Interviewer: How does a nanobody grip a surface where greasy side chains, opposite charges and the edge of a strand all lie together? That is the problem posed by this site on a YCII-related domain-containing protein from Actinomycetes.

The target sequence, possibly one domain of the protein, is: MFLITLTYVAPLETIDSLRAAHYDNPDGVFAKGLVRLAGPLVPRTGGLIVAEGERAEIEAAVATDPFVTSGAATVQITEFTATRNEFVGRAG

The starting nanobody is: QVQLQESGGGLVQAGGSLRLSCTTSGFTSRTLPSSWFRQAPGEEREFVGAISDSDGSTDYADSVKGRFTISRDNAKNTFYLQMNSLKTEDTAVYYCAKLGALTNGNTITFEHYWGQGTQVTVSS

Backbone model:
């Protein structure tokens, strides 16, 4: 399991202009079906992605991300072992 | 020792073409996307485009789409920026860059390694 932490270093206008390319990237973690959970930080200073896959596969996919290649965001990838996986929707 | 060296900059008339080269050395087996950036005086450094090391796919800033093309020659450790239909607004110092992965314990980060820059001046 990998925690991918994106930190925006460009204005939100620039981030918004790249958002479609980020999700629609054919070489990225979303298109490759690696993502288990993702979303923006609160406040919106970056994003988090929880992904499953091989280390080299995750590294290669993240390196193609338009946020990273354009320099609009920095990224940190942290490997961890998921000993608990109790994702549930919020009780309404 | 990681090094990037740009060449091919110069003066060109608007509407003309110019090809920049970036020769790389010292990169390990984990060579990641190669890219071009530019910086005009008093401006922030701007992304121009990138080429994927894995499949050769390219991505470009909107301001240069359709006019600029990135290509590479892995046998020469060189990648290129072909600039066509140049405008005075394209005047800048152009930098080549390569993205590298850095591993520290259980984390990976990415860092751009930069060349020294080459001046491109487009006259009207």
């Amino acid at each position: 399991m990998f925690l991918i932490t994106l930190t925006y270093v460009a204005p939100l206008e620039t981030i918004d202009s790249l958002r479609a390319a980020h999700y629609d990237n054919p070489d990225g973690v979303f298109a490759k079906g690696l993502v288990r959970l993702a979303g923006p930080l609160v406040p919106r200073t970056g994003g988090l992605i929880v992904a499953e896959g091989e280390r080299a596969e995750i590294e290669a996919a993240v390196a193609t991300d338009p946020f990273v290649t354009s320099g609009a965001a920095t990224v940190q990838i942290t490997e961890f072992t998921a000993t608990r996986n109790e994702f549930v929707g919020r009780a309404g | 020792q990681v090094q990037l060296q740009e060449s091919g900059g110069g003066l060109v008339q608007a509407g003309g073409s110019l090809r920049l080269s970036c020769t790389t050395s010292g990169f390990t087996s984990r060579t990641l996307p190669s890219s071009w950036f530019r910086q005009a005086p008093g401006e922030e450094r701007e992304f121009v485009g990138a080429i994927s090391d894995s499949d050769g796919s390219t991505d470009y800033a909107d301001s240069v789409k359709g006019r600029f093309t990135i290509s590479r020659d892995n046998a020469k450790n060189t990648f290129y920026l072909q600039m066509n239909s140049l405008k005075t607004e394209d005047t800048a110092v152009y930098y080549c860059a390569k993205l590298g992965a850095l591993t520290n314990g259980n984390t990976i980060t990415f860092e751009h390694y930069w060349g020294q820059g080459t001046q491109v001046t487009v006259s009207s």

Designer: Every structure and binding change here is a computed prediction, with nothing measured at the bench. Numbering runs sequentially along each chain.

The binder's CDR3 loop makes most of the starting contacts. Its Phe110 lies against target Glu59, Val62, Ala63, Val68, Val75 and Ile77, while its Ile108 forms a backbone hydrogen bond with target Ile77. In CDR1, Arg30 makes a salt bridge with target Glu59. Each variant is compared with the baseline, the best design so far.

Interviewer: Does F110L confer improved recognition of the target?

Designer: No, predicted recognition worsens. The binder's Phe110 ring spans a largely hydrophobic patch between helix and strand. With leucine, no reliable pose emerges, so I can only infer that a smaller, nonaromatic side chain covers the patch poorly.

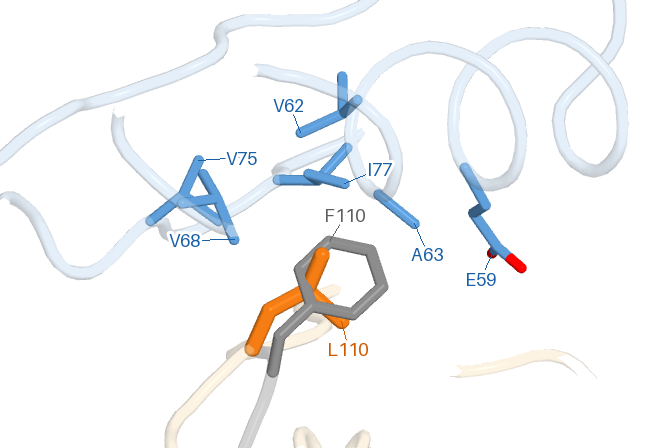
F110L beside target Val62, Ala63, Val68, Val75 and Ile77, with the old side chain gray, the new one orange and target residues blue. Each close-up shows one of several predicted models, with close polar atoms joined by dashes; the text goes by what most predictions agree on, which may be fewer bonds.

Interviewer: Would you expect I108F to loosen the binder's hold?

Designer: No, the predicted hold is about the same. Phenylalanine keeps the backbone bond and the packing against target Arg55 and Glu59, and adds packing against Ile77, which binder Phe110 gives up. Binder Thr109 trades contact with target Gln76 for a hydrogen bond to the Val75 backbone. These exchanges may cancel out, and Ile108 stays.

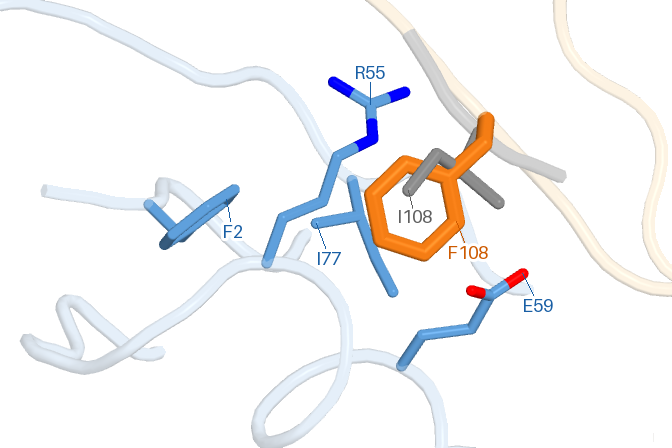
I108F with target Phe2, Arg55, Glu59 and Ile77.

Interviewer: Is the I108L variant worse at binding than the baseline?

Designer: Yes, it is predicted to be worse. Binder Ile108 rests on target Arg55 and Glu59, whereas the leucine variant cannot be placed with confidence. The two residues are isomers, which suggests that shape matters here beyond hydrophobicity.

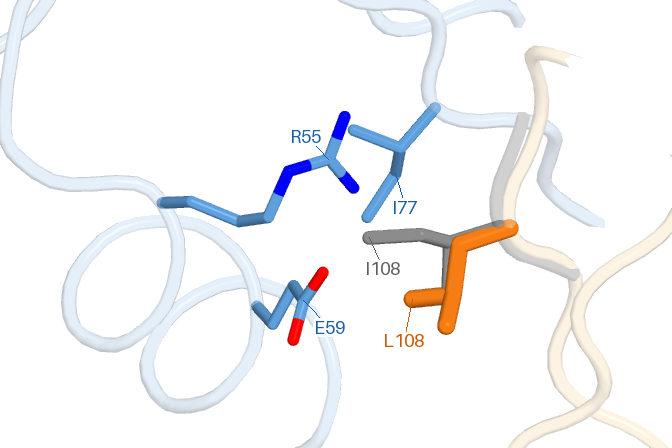
I108L with target Arg55, Glu59 and Ile77.

Interviewer: Does P33Y+T103D improve recognition?

Designer: Yes, modelled recognition improves. In CDR3, Thr103 only grazes target Arg55, while the negatively charged Asp103 forms a salt bridge with it. In CDR1, Pro33 touches target Ala63 and Thr69, and Tyr33 keeps the Thr69 contact.

Elsewhere, binder Phe110 gains a backbone bond to target Val75, and binder Glu44 reaches target Pro11 and Thr14. A like-charge approach between binder Asp55 and target Asp27 disappears, as does packing by binder Phe47. Neither substitution can take the credit alone, and both enter the baseline.

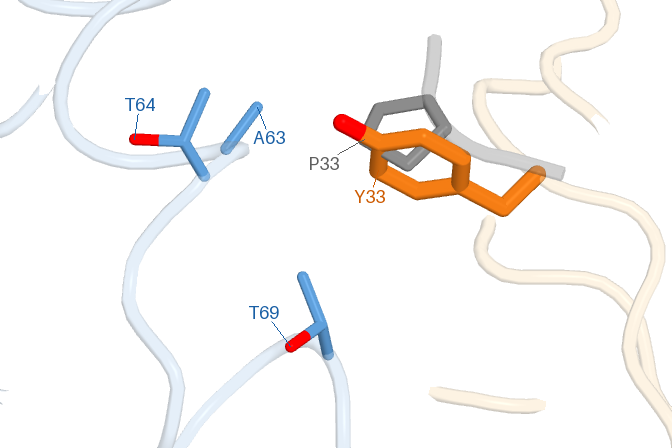
P33Y with target Ala63, Thr64 and Thr69.

Interviewer: Would you expect G105E+H112I to loosen the hold?

Designer: Yes, it loosens in the prediction. CDR3 position 105 has no steady target contact either way. Binder His112 rests on target Thr69, but isoleucine merely brushes that area. Binder Tyr33 also loses Thr69, although framework Phe37 picks it up. Poorer packing there may be responsible, but the glutamate could contribute.

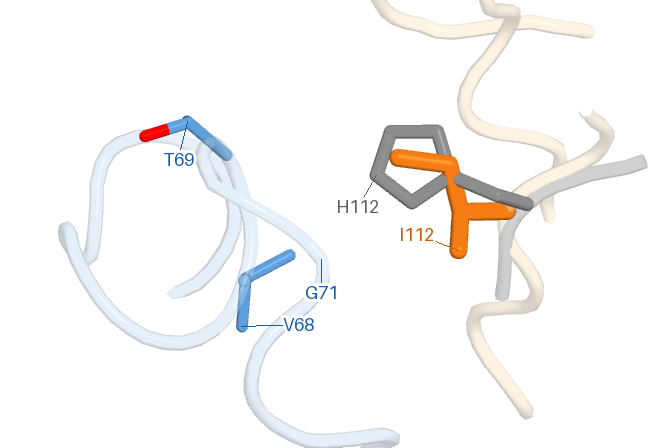
H112I with target Val68, Thr69 and Gly71.

Interviewer: Is I108Y worse at binding than the baseline?

Designer: Yes, far worse by prediction. No dependable pose replaces binder Ile108's contacts with target Glu59 and Ile77. Since phenylalanine is tolerated on the earlier baseline, I suspect the added hydroxyl, which is costly to bury without a partner.

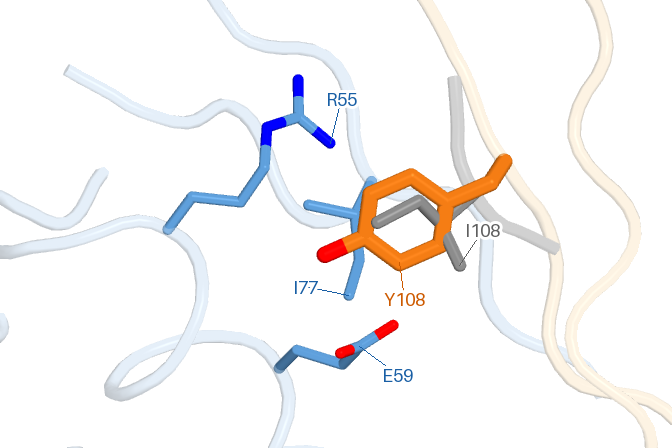
I108Y with target Arg55, Glu59 and Ile77.

Interviewer: Does L99Y confer better recognition?

Designer: No, predicted recognition falls sharply. Leu99 in CDR3 sits against target Val68, and the tyrosine variant has no clear placement. A bulky ring with a polar tip may not fit that nonpolar contact.

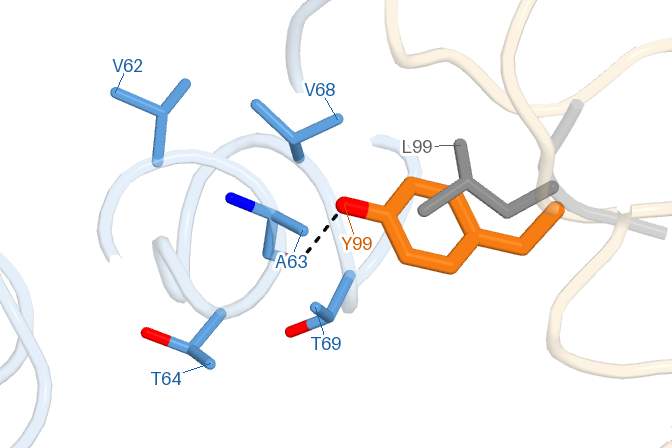
L99Y with target Val62, Ala63, Thr64, Val68 and Thr69.

Interviewer: Would L99I+F110D loosen the hold?

Designer: Yes, the computed hold loosens greatly, leaving no trustworthy pose. Both original residues touch target Val68. Aspartate would bring a charge into the hydrophobic patch, which is the likelier problem, though L99I is not tested separately.

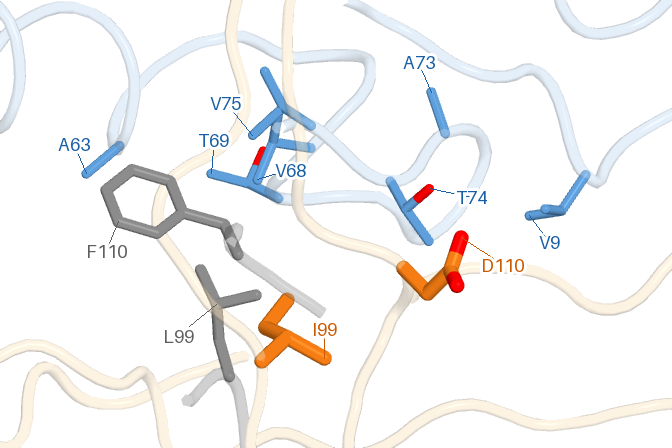
L99I+F110D laid onto the earlier design's pose, near target Ala63, Val68, Thr69 and Val75.

Interviewer: Is D103F+F110H a worse binder than the baseline?

Designer: Yes, it is predicted to be much worse. It removes the charge that pairs with target Arg55 and offers the hydrophobic patch a smaller, more polar ring. Either could hurt, and the pose is too uncertain to separate them.

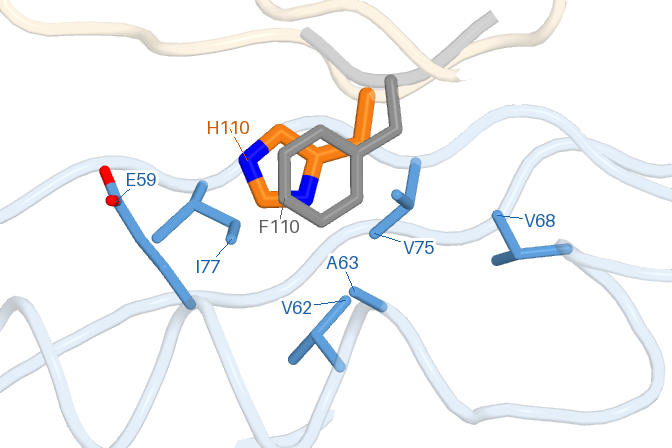
F110H with target Val62, Ala63, Val68, Val75 and Ile77.

Interviewer: Does N106L improve recognition?

Designer: No, computed recognition worsens. Asn106 in CDR3 only skims target Ile77, Thr78 and Glu79, and leucine skims the first two. Yet binder Asp103 loses its salt bridge to target Arg55. Perhaps asparagine supports the loop shape that positions this charge.

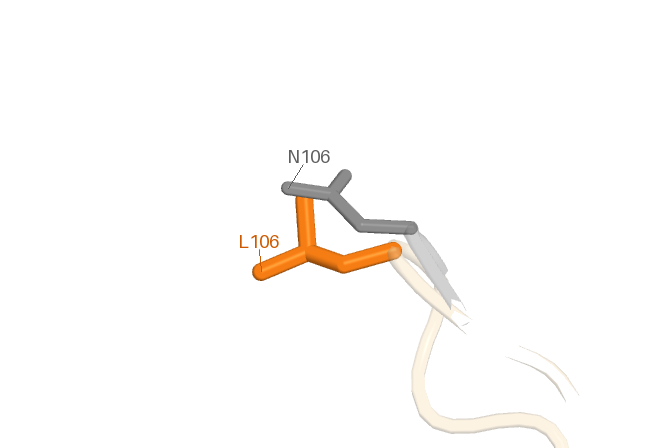
N106L, with no target residue close enough to be drawn.

Interviewer: Would you expect L32Y to loosen the hold?

Designer: No, it tightens the predicted hold. Leu32 in CDR1 hardly reaches target Ala63. Tyrosine packs against both Ala63 and Glu59 and hydrogen-bonds to Glu59, while binder Ile108 gains packing against target Ile77. A longer ring with a hydroxyl seems to suit a helix face offering both a methyl group and a carboxylate. Tyr32 joins the baseline.

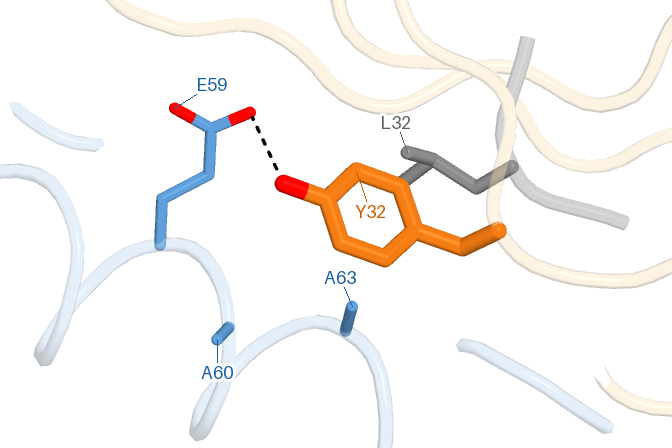
L32Y with target Glu59, Ala60 and Ala63.

Interviewer: Is F110I worse at binding than this baseline?

Designer: Yes, far worse in the prediction, with no settled pose. Binder Phe110 reaches from target Val62 and Ala63 across to Val75 and Ile77. Isoleucine is also greasy but, like leucine, probably lacks the breadth to bridge them.

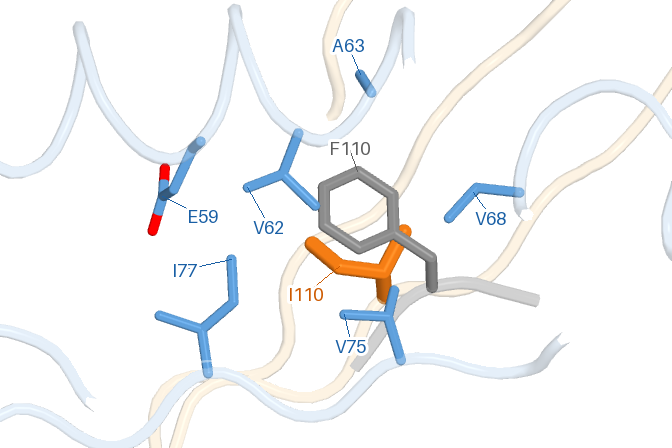
F110I with target Val62, Ala63, Val68, Val75 and Ile77.

Interviewer: Does T107H+F110V confer improved recognition?

Designer: No, modelled recognition drops steeply. Binder Thr107 lies against target Thr78 in the baseline, but this variant's contacts cannot be read reliably. Losing the Phe110 ring is a plausible cause, given the other replacements there. The histidine's share is unknown.

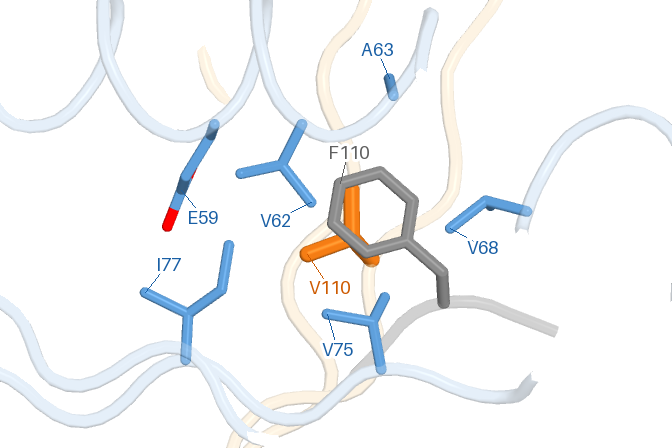
F110V with target Val62, Ala63, Val68, Val75 and Ile77.

Interviewer: Would Y32L+I108V loosen the hold?

Designer: Yes, the expected hold is looser. Returning to Leu32 removes that position's hydrogen bond and packing with target Glu59. Binder Val108 keeps the backbone bond to target Ile77 but loses the side-chain packing. Binder Tyr33 and Asp103 also lose their partners, and a new hydrogen bond from binder Thr107 to target Thr78 apparently cannot compensate.

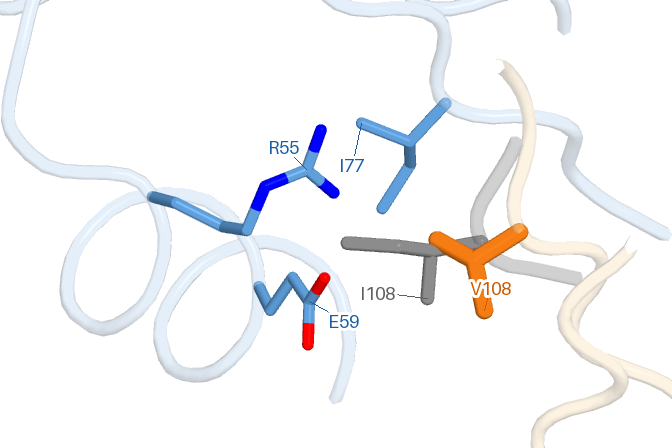
I108V, from the paired variant, with target Arg55, Glu59 and Ile77.

Interviewer: Is I108V alone worse than the baseline?

Designer: Yes, predicted binding is far worse. Valine retains the backbone bond and touches target Glu59, but no longer packs against Arg55 or Ile77, plausibly because it is a carbon shorter. The contacts do not explain why it costs more alone than with Y32L.

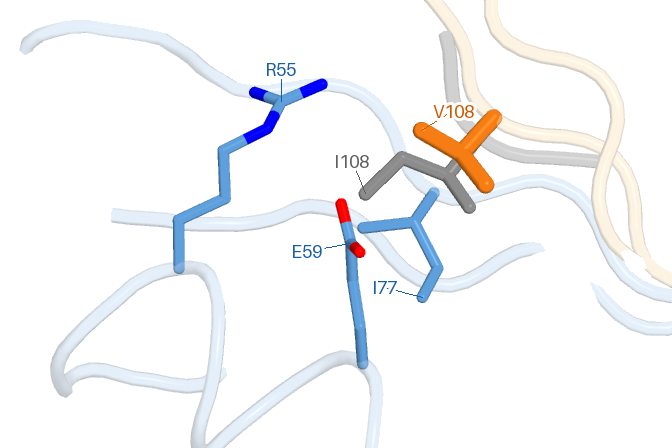
I108V alone, with target Arg55, Glu59 and Ile77.

Interviewer: Does Y33N+T107S improve recognition?

Designer: No, it worsens in the model. Binder Ser107 keeps contact with target Thr78 and adds packing and a hydrogen bond with Gln76. However, binder Asn33 scarcely reaches target Thr69, where tyrosine rests. Binder Tyr32 and Ile108 also lose packing against target Glu59 and Arg55, respectively. Those losses may outweigh the new bond.

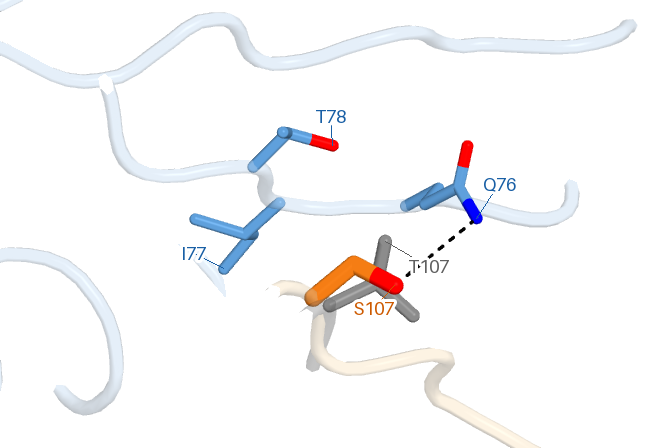
T107S with target Gln76, Ile77 and Thr78.

Interviewer: Would you expect H112S to loosen the hold?

Designer: Yes, the predicted hold loosens severely. Binder His112 lies against target Thr69 and hydrogen-bonds to its backbone. Serine yields no convincing pose, and is probably too short to provide the same contacts.

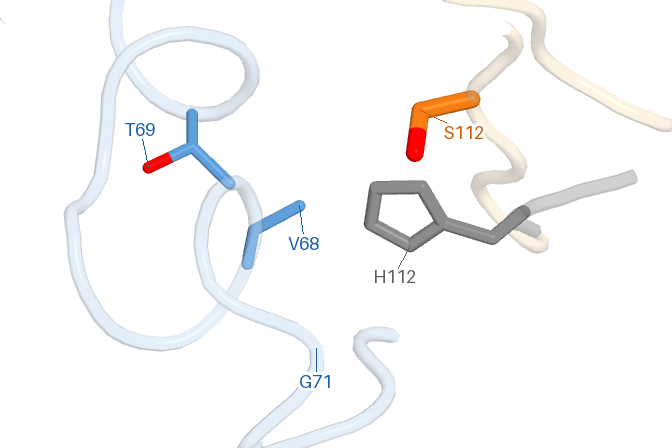
H112S with target Val68, Thr69 and Gly71.

Interviewer: Is Y33H+G105E worse at binding than the baseline?

Designer: Yes, it is computed to be much worse. Binder His33 makes only glancing contact with target Ala63 and Thr69, and binder Glu105 lacks even glycine's faint touch on target Arg55. Binder Ile108 also loses packing against target Ile77. Both variants containing G105E fare poorly, so the loop may need glycine's flexibility, but neither isolates that substitution.

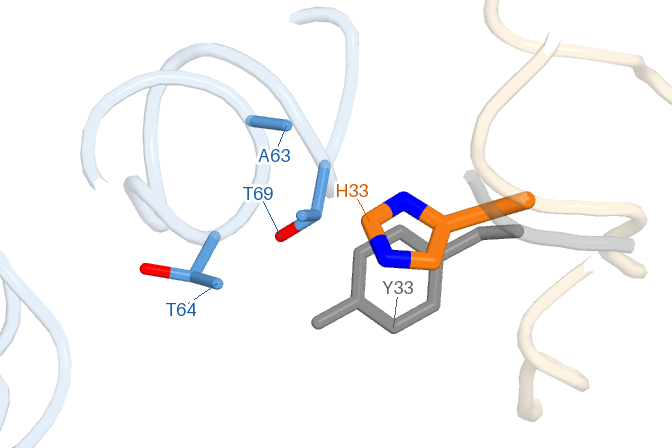
Y33H with target Ala63, Thr64 and Thr69.

Interviewer: Does H112F confer improved recognition?

Designer: Yes, predicted recognition improves. Phenylalanine gives up histidine's hydrogen bond to the target Thr69 backbone, but packs against both Thr69 and Gly71. Taken with the serine and isoleucine variants, this suggests that a flat ring matters more here than that bond. Phe112 is carried forward.

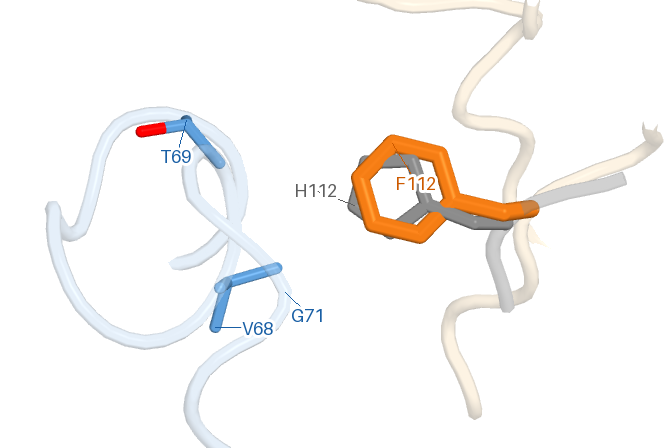
H112F with target Val68, Thr69 and Gly71.

Interviewer: Which design comes out best overall?

Designer: The one carrying L32Y+P33Y+T103D+H112F, which is predicted to bind far better than the start, with a confidently modelled interface.

Its sequence is: QVQLQESGGGLVQAGGSLRLSCTTSGFTSRTYYSSWFRQAPGEEREFVGAISDSDGSTDYADSVKGRFTISRDNAKNTFYLQMNSLKTEDTAVYYCAKLGALDNGNTITFEFYWGQGTQVTVSS

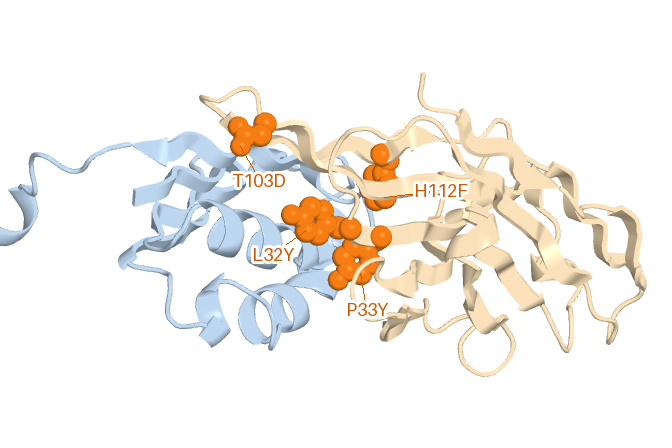
The whole final complex, with the target pale blue, the binder pale orange and side chains that differ from the start as orange spheres.

Interviewer: So what does this target want from a binder?

Designer: The predictions favor a closely fitted hydrophobic core in CDR3. Binder Phe110 covers the patch around target Val62, Val68 and Val75, with binder Leu99 also against Val68. Binder Ile108 joins backbone pairing with side-chain packing at target Ile77, and only phenylalanine matches it among the replacements tried.

Around that core, they favor binder Tyr32 hydrogen-bonding to target Glu59, and binder Phe112 lying over target Thr69 and Gly71. Binder Tyr33 against target Thr69 and binder Asp103 opposite target Arg55 are supported as a pair.

They argue against smaller or polar residues at binder position 110, against leucine, valine or tyrosine at 108, and against tyrosine at 99 or serine at 112. They also favor keeping binder Asn106, and possibly Gly105, since a residue that hardly meets the target may still shape the loop that does.